The target is thioredoxin from Entomospira.

Target sequence: MVKHLTKETFQAAIDEDKLTMVDFWAEWCGPCRMLGPVLDDIAKTMSDKVSVCKVNTDLEQELAMRYNISSIPCVIYFRKGEALRASLGFKPKENFVKEIDELLGK

Starting minibinder sequence: GNYENLSPEEIKELFKEYFKKGEAEKLKELLRDEPRVKREFLKMMGITEEQYEKYMAPYLPEVMKAYGVELFENPKIRKELRETIRDLQ

Backbone model:
């Protein structure tokens, strides 16, 4: 299940031991909307490996500024409060699976 | 089949119906089986056959959901999609 984060819930989500991927997106962004189903599938099929979250950059401008989000979609991976990697632009599921496995040491 | 006598505008309306219903696999089958219809689709999208096969067809469900029928009415949206396809290359 994909969690939608706000300024108030963001820190708790990224502080977890479990790898968390956060999609920074906006409604006006076509490629962001293409990415939605891909992330839904990852959240459904890889829930044992990764938590999937989204941040709406129009609603959470402070978070977007904090992480220097300059183009969307932008997926940032977090673990124990640290940003580990960013993945820019629309990508198919296979690219994210590879990144997730790499970050988990596979 | 029935597609031989359709005008480009009628073919566009056919594409819009597939997009409205989200019937990605049926559209892929139509484009595979009907070369003239495929040429019209590629012309409307402004992409090559290689770009379609490698970078659009596998993501057609996502494209349909993201853009819907507006893809056929809005040149800015088509340009955005073409740029996304180029970035996948």
């Amino acid at each position: 299940m994909v969690k939608h984060l706000t300024k108030e819930t963001f820190q708790a989500a990224i502080d977890e031991d479990k790898l968390t991927m956060v999609d920074f997106w906006a409604e006006w962004c076509g490629p962001c909307r293409m990415l939605g189903p891909v992330l839904d599938d990852i959240a459904k099929t890889m829930s044992d490996k990764v938590s999937v979250c989204k941040v709406n950059t129009d609603l959470e401008q402070e978070l977007a500024m904090r992480y220097n989000i300059s183009s969307i979609p932008c997926v940032i991976y977090f673990r124990k409060g640290e940003a580990l990697r960013a993945s820019l632009g629309f990508k198919p599921k296979e690219n994210f699976v590879k990144e997730i496995d790499e970050l988990l040491g596979k | 089949g029935n597609y031989e006598n359709l005008s480009p505008e009628e073919i566009k309306e056919l594409f819009k119906e597939y997009f409205k219903k989200g019937e990605a696999e049926k559209l892929k089958e139509l484009l595979r089986d009907e070369p003239r219809v495929k040429r019209e689709f590629l012309k409307m999208m402004g992409i090559t056959e290689e770009q379609y096969e490698k970078y659009m067809a596998p993501y057609l469900p996502e494209v349909m959901k993201a853009y819907g029928v507006e893809l056929f009415e809005n040149p800015k949206i088509r340009k955005e999609l073409r740029e996304t396809i180029r970035d996948l290359q």

Nothing here is measured in an assay; every structure and every effect on binding is a model's prediction.

## Positions 66 and 67

The first mutant changes binder Ala66 to Gln and Tyr67 to Thr. In the starting design, our first parent, Ala66 lies against target Arg33 and Met34 and makes a backbone hydrogen bond to Arg33, while Tyr67 touches target Gly30 and Met34. The pair is expected to lower affinity sharply. The mutant cannot be placed reliably on the target, perhaps because Gln crowds a close fit or Thr is too short to replace the ring.

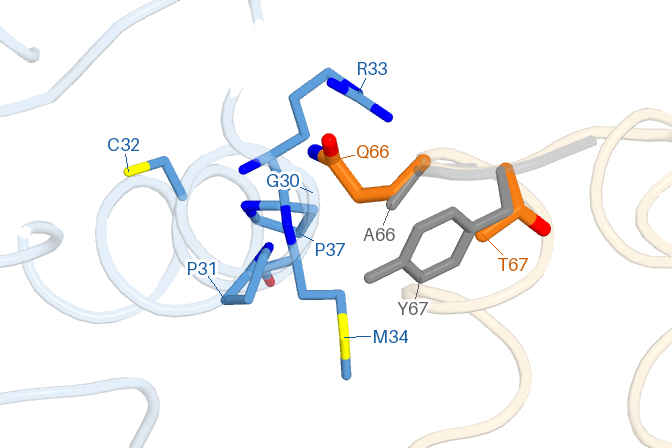
Ala66 to Gln and Tyr67 to Thr, overlaid on the parent's pose near target Gly30, Arg33 and Met34, with old side chains gray, new ones orange and target residues blue. Each close-up shows one of several predicted models, with close polar atoms joined by dashes; the text goes by what most predictions agree on, which may be fewer bonds.

## Position 80

Binder Glu80, which touches target Pro31 and hydrogen-bonds to the Gly30 backbone, becomes Ile. The prediction is a regression from the parent. No dependable binding arrangement emerges; Ile's inability to make a side-chain hydrogen bond may contribute.

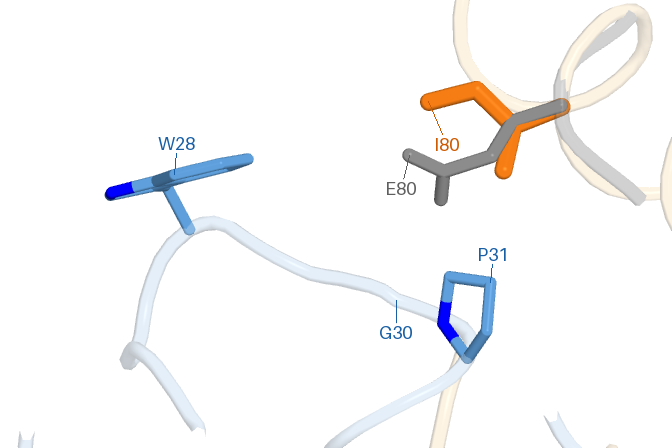
Glu80 to Ile, overlaid on the parent's pose near target Trp28, Gly30 and Pro31.

## Position 67

Binder Tyr67, resting on target Gly30 and Met34, now changes alone, to Gln. When this mutation is introduced, the modelled complex is far weaker. Its geometry is uncertain, but a flexible polar chain probably cannot reproduce the ring's broad packing surface.

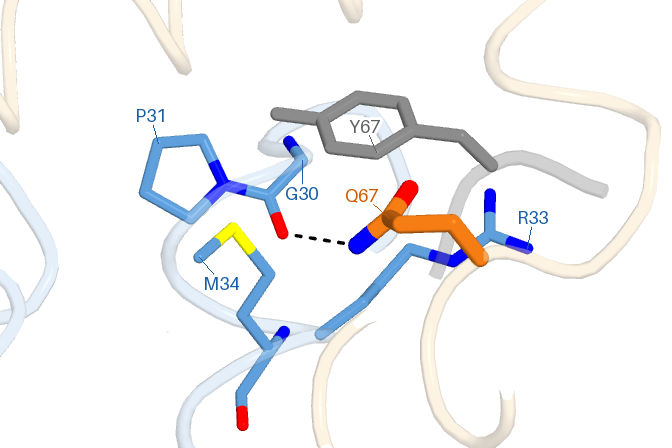
Tyr67 to Gln, with target Gly30, Pro31, Arg33 and Met34.

## Positions 67 and 80

This mutant combines Tyr67 to Met and Glu80 to Asp, altering the binder's contacts with target Gly30, Pro31 and Met34. Relative to the parent, the pair is predicted to disfavor complex formation. Without a trustworthy structure, or either mutation tested alone, the blame cannot be divided.

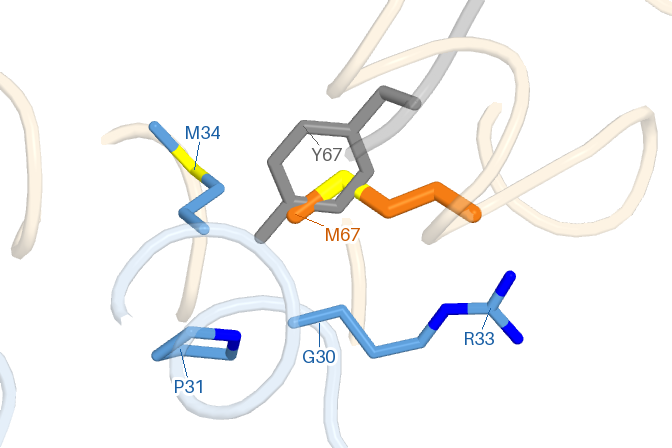
Tyr67 to Met, with target Gly30, Pro31, Arg33 and Met34.

## Positions 59 and 62

Here we examine binder Tyr59 to Leu and Glu62 to Tyr. Tyr59 touches target Phe90 and Pro92, and Glu62 touches target Met34 and Pro37. Predicted binding is enhanced, and this mutant becomes the parent. Leu59 meets Met34 and Phe90, while Tyr62 covers Met34, Pro37 and target Val38. That nonpolar patch plausibly suits a ring better than a carboxylate, though either mutation could supply the gain.

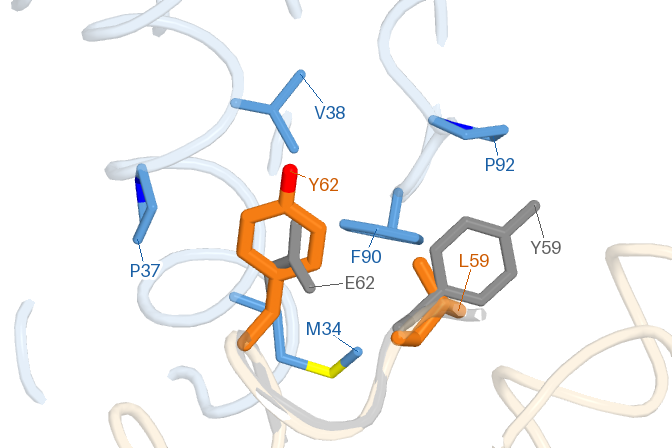
Tyr59 to Leu and Glu62 to Tyr, with target Met34, Pro37, Val38, Phe90 and Pro92.

## Position 81

Binder Leu81, which contacts target Met34 in the new parent, becomes Phe. Set against that parent, the computed result is worse. Phe81 finds no lasting target contact. Although some contacts form elsewhere, binder Val63 leaves Met34, Tyr67 leaves target Gly30, and Ala66 loses its hydrogen bond. The bulkier ring may shift how the binder sits.

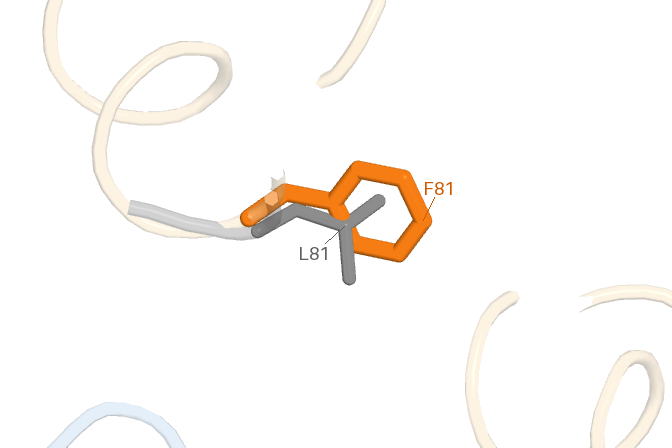
Leu81 to Phe, with the parent overlaid on the mutant's pose and no target residue near enough to draw.

## Position 63

Binder Val63, another neighbor of target Met34, becomes Phe. This mutation is expected to lower affinity greatly. The model settles on no clear complex, possibly because a space that fits valine cannot hold a ring.

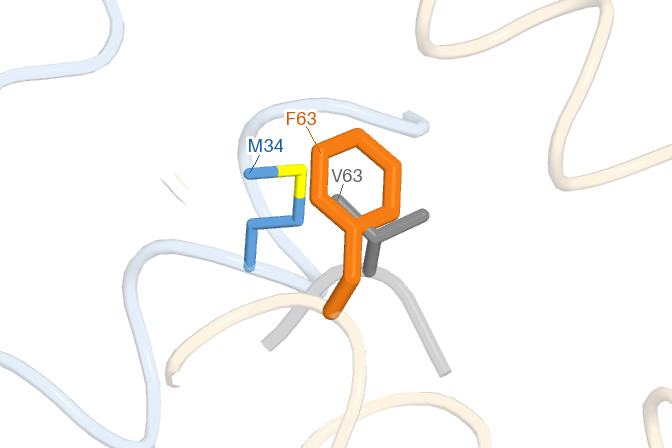
Val63 to Phe, beside target Met34.

## Positions 63 and 88

Next come binder Val63 to Ser and Leu88 to Ile, at residues touching target Met34 and Phe90, respectively. The prediction is a step back from the parent. Ser63 only grazes Met34, whereas Ile88 keeps Phe90 and adds target Pro92. Lost nonpolar packing at position 63 is a likely cause, although the pair does not isolate it.

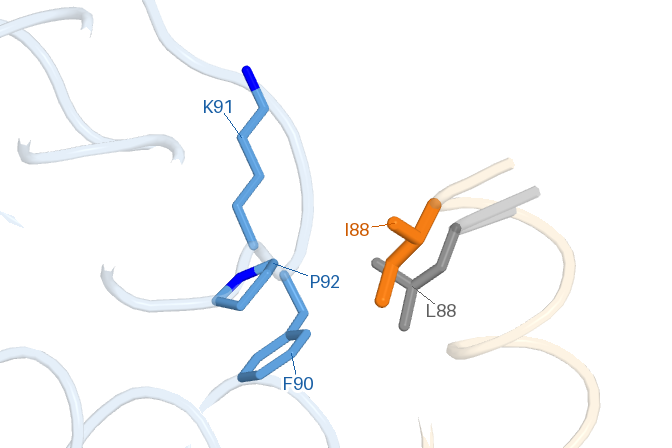
Leu88 to Ile, with target Phe90, Lys91 and Pro92.

## Positions 62 and 67

Binder Tyr62, on target Met34, Pro37 and Val38, becomes Phe, and Tyr67, on target Gly30 and Met34, becomes Asp. With both introduced, the computed complex is much weaker. Its contacts cannot be trusted. Phe retains a ring, so the stronger suspect is Asp67, which removes one and would put charge beside a nonpolar surface.

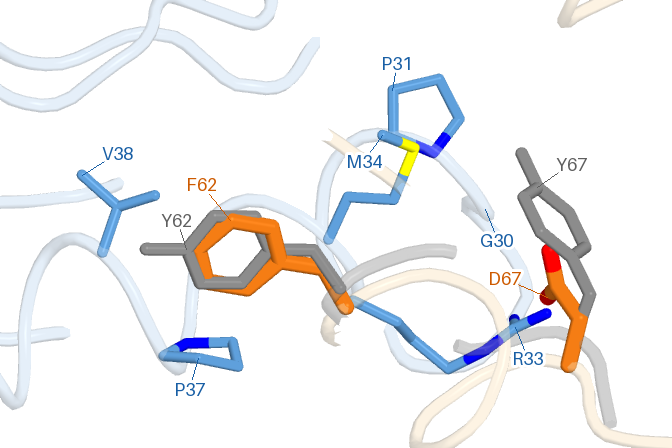
Tyr62 to Phe and Tyr67 to Asp, overlaid on the parent's pose near target Gly30, Met34, Pro37 and Val38.

## Position 84

Binder Thr84, lying against target Phe90, becomes Val. Relative to the parent, this seems to favor complex formation in the model, and it is carried forward. Val84 touches target Pro31 as well as Phe90, although binder Leu88 loses its Phe90 contact. Exchanging a hydroxyl for a methyl preserves the shape and probably suits these nonpolar neighbors better.

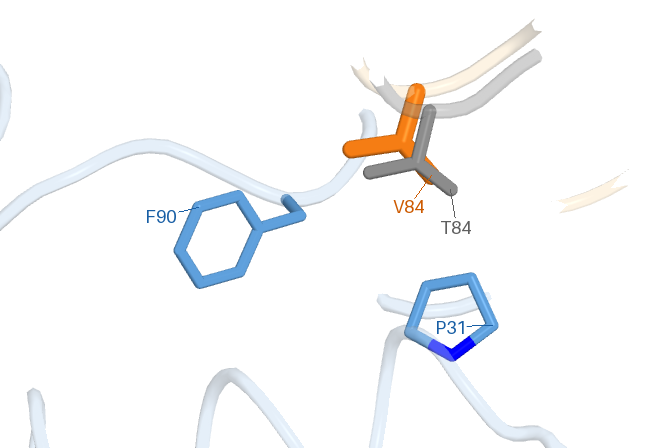
Thr84 to Val, with target Pro31 and Phe90.

## Positions 65 and 80

Here the binder mutations are Lys65 to Leu and Glu80 to Asp. In the current parent, Lys65 brushes target Pro37 and Glu80 rests on target Pro31. Predicted binding is greatly diminished, and no reliable structure shows why. Both mutants containing Asp80 have fared poorly, but each carries a second mutation.

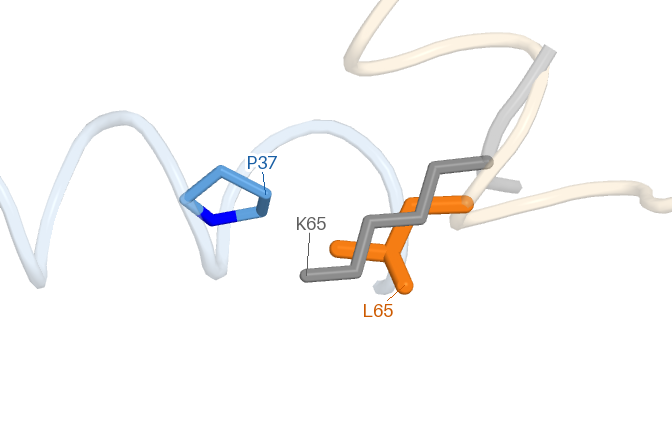
Lys65 to Leu, beside target Pro37.

## Methionine at position 80

Binder Glu80, against target Pro31, becomes Met. The computed comparison with the parent comes out worse. Met80 touches target Gly30 and Pro31, and binder Tyr62 and Tyr67 gain hydrogen bonds to target Asp41 and the Gly30 backbone, respectively. However, binder Tyr62 and Val63 both lose target Met34, suggesting that new hydrogen bonds need not repay lost nonpolar packing.

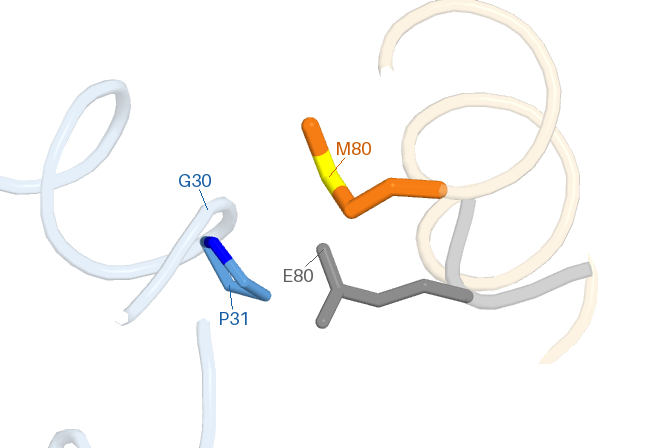
Glu80 to Met, with target Gly30 and Pro31.

## Leucine at position 80

The same binder Glu80, still on target Pro31, becomes Leu. Affinity is expected to fall steeply, and the binder's placement becomes uncertain. With Ile, Met and Leu all unfavorable, glutamate's charge or polarity may matter here.

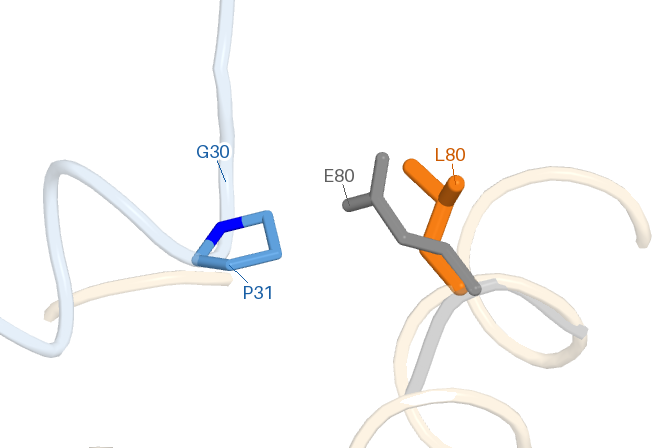
Glu80 to Leu, overlaid on the parent's pose near target Gly30 and Pro31.

## Positions 77 and 79

This mutant changes binder Ile77 to Thr and Lys79 to Glu; neither original residue touches the target consistently. The prediction is an improvement on the parent, so both mutations are kept. The new residues also lack stable target contacts, leaving the gain unexplained by the interface.

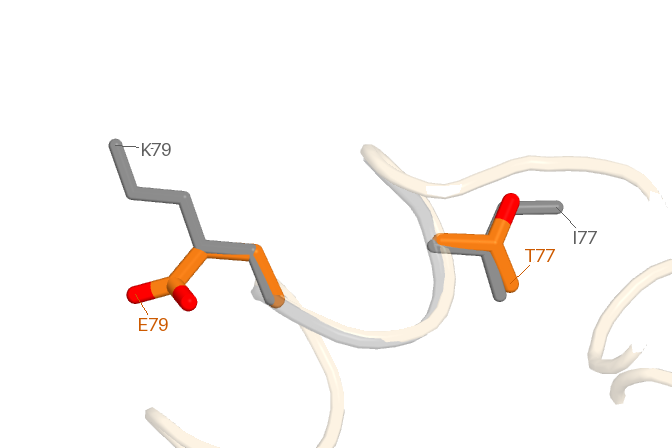
Ile77 to Thr and Lys79 to Glu, with no target residue near enough to draw.

## Position 62

Binder Tyr62, spanning target Met34, Pro37 and Val38, becomes Ile. With this mutation, the modelled complex is about as tight as before, and the parent stays. Ile62 retains only Met34, while binder Leu88 regains target Phe90. Either the ring's reach is dispensable or the recovered contact may offset its loss.

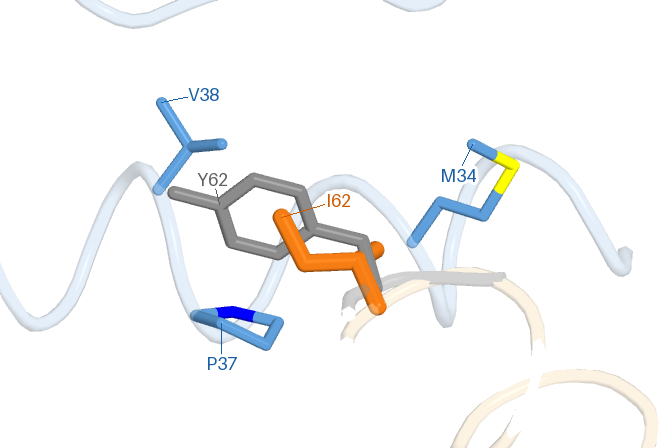
Tyr62 to Ile, with target Met34, Pro37 and Val38.

## Positions 59 and 66

Binder Leu59, on target Met34 and Phe90, becomes Ile, and Ala66, on target Arg33 and Met34, becomes His. Relative to the parent, the pair is predicted to disfavor complex formation strongly. No convincing arrangement is found. As with Gln earlier, a larger residue at position 66 may not fit, though neither is tested alone.

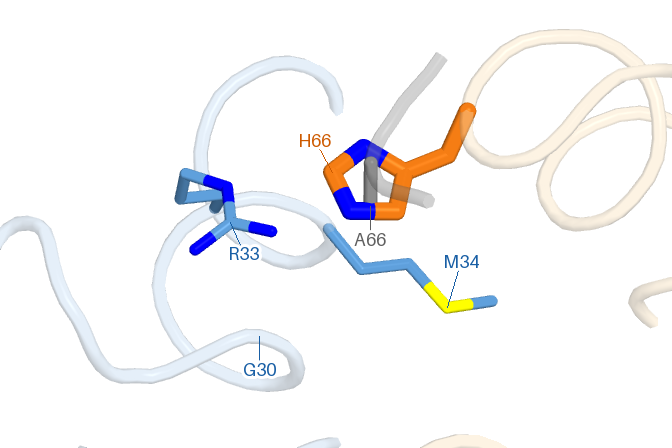
Ala66 to His, with target Gly30, Arg33 and Met34.

## Positions 81 and 87

Here we examine binder Leu81 to Val and Asp87 to Asn. Leu81 now only skims target Met34, and Asp87 has no persistent target contact. Predicted binding is enhanced, and both mutations are kept. Neither new residue holds a target contact, but binder Val84 now reaches Met34. A smaller residue at position 81 may let the helix settle differently, although Asn87 could also contribute.

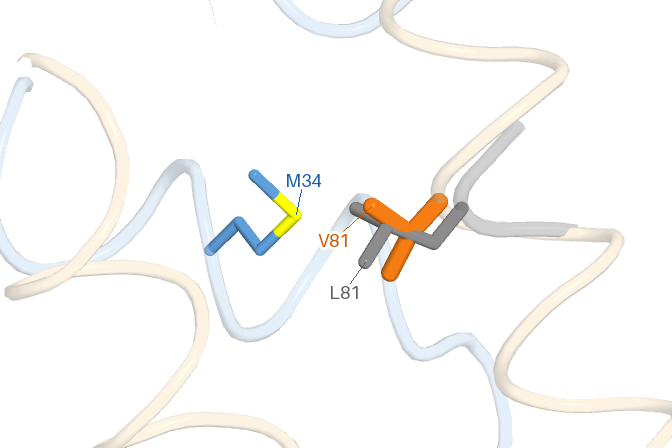
Leu81 to Val, with target Met34.

## What the predictions favor

The best design carries Tyr59 to Leu, Glu62 to Tyr, Ile77 to Thr, Lys79 to Glu, Leu81 to Val, Thr84 to Val and Asp87 to Asn. It is predicted to bind far better than the start, with a confidently modelled interface.

Final sequence: GNYENLSPEEIKELFKEYFKKGEAEKLKELLRDEPRVKREFLKMMGITEEQYEKYMAPLLPYVMKAYGVELFENPKTREEVREVIRNLQ

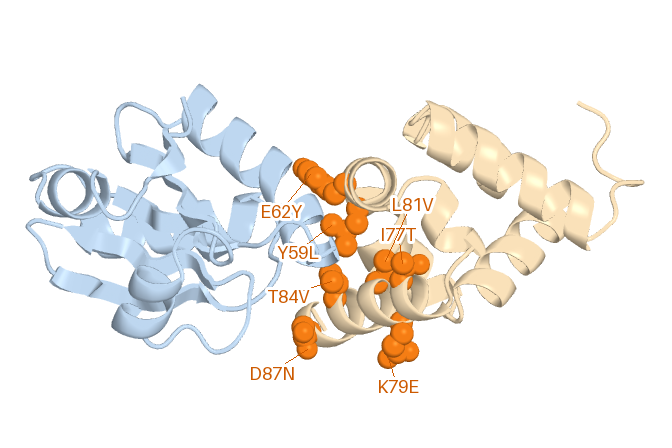
The final complex, with the target pale blue, the binder pale orange and side chains that differ from the start as orange spheres.

The predictions favor closely fitted, largely nonpolar packing around Met34 on the target's helix and Phe90 in a nearby loop. On the binder's fourth helix, that means Leu59 against Phe90, compact Val63 against Met34, and aromatic Tyr67 over target Gly30 and Met34. Small Ala66 fits beside target Arg33 and makes a backbone hydrogen bond to it, Lys65 touches target Pro37, and position 62 accepts Tyr or Ile.

On the binder's sixth helix, nonpolar Val84 bridges target Pro31, Met34 and Phe90, and is the only gain traced to a single mutation. Glu remains preferred at position 80, even though it is not among the final contacts. Thr77, Glu79, Val81 and Asn87 arrive in favorable pairs without steadily touching the target.

The predictions argue against replacing binder Tyr67, putting Phe at position 63 or 81, or making position 80 hydrophobic. Less certainly, since the evidence comes from paired mutations, they also discourage enlarging Ala66 or making Val63 polar.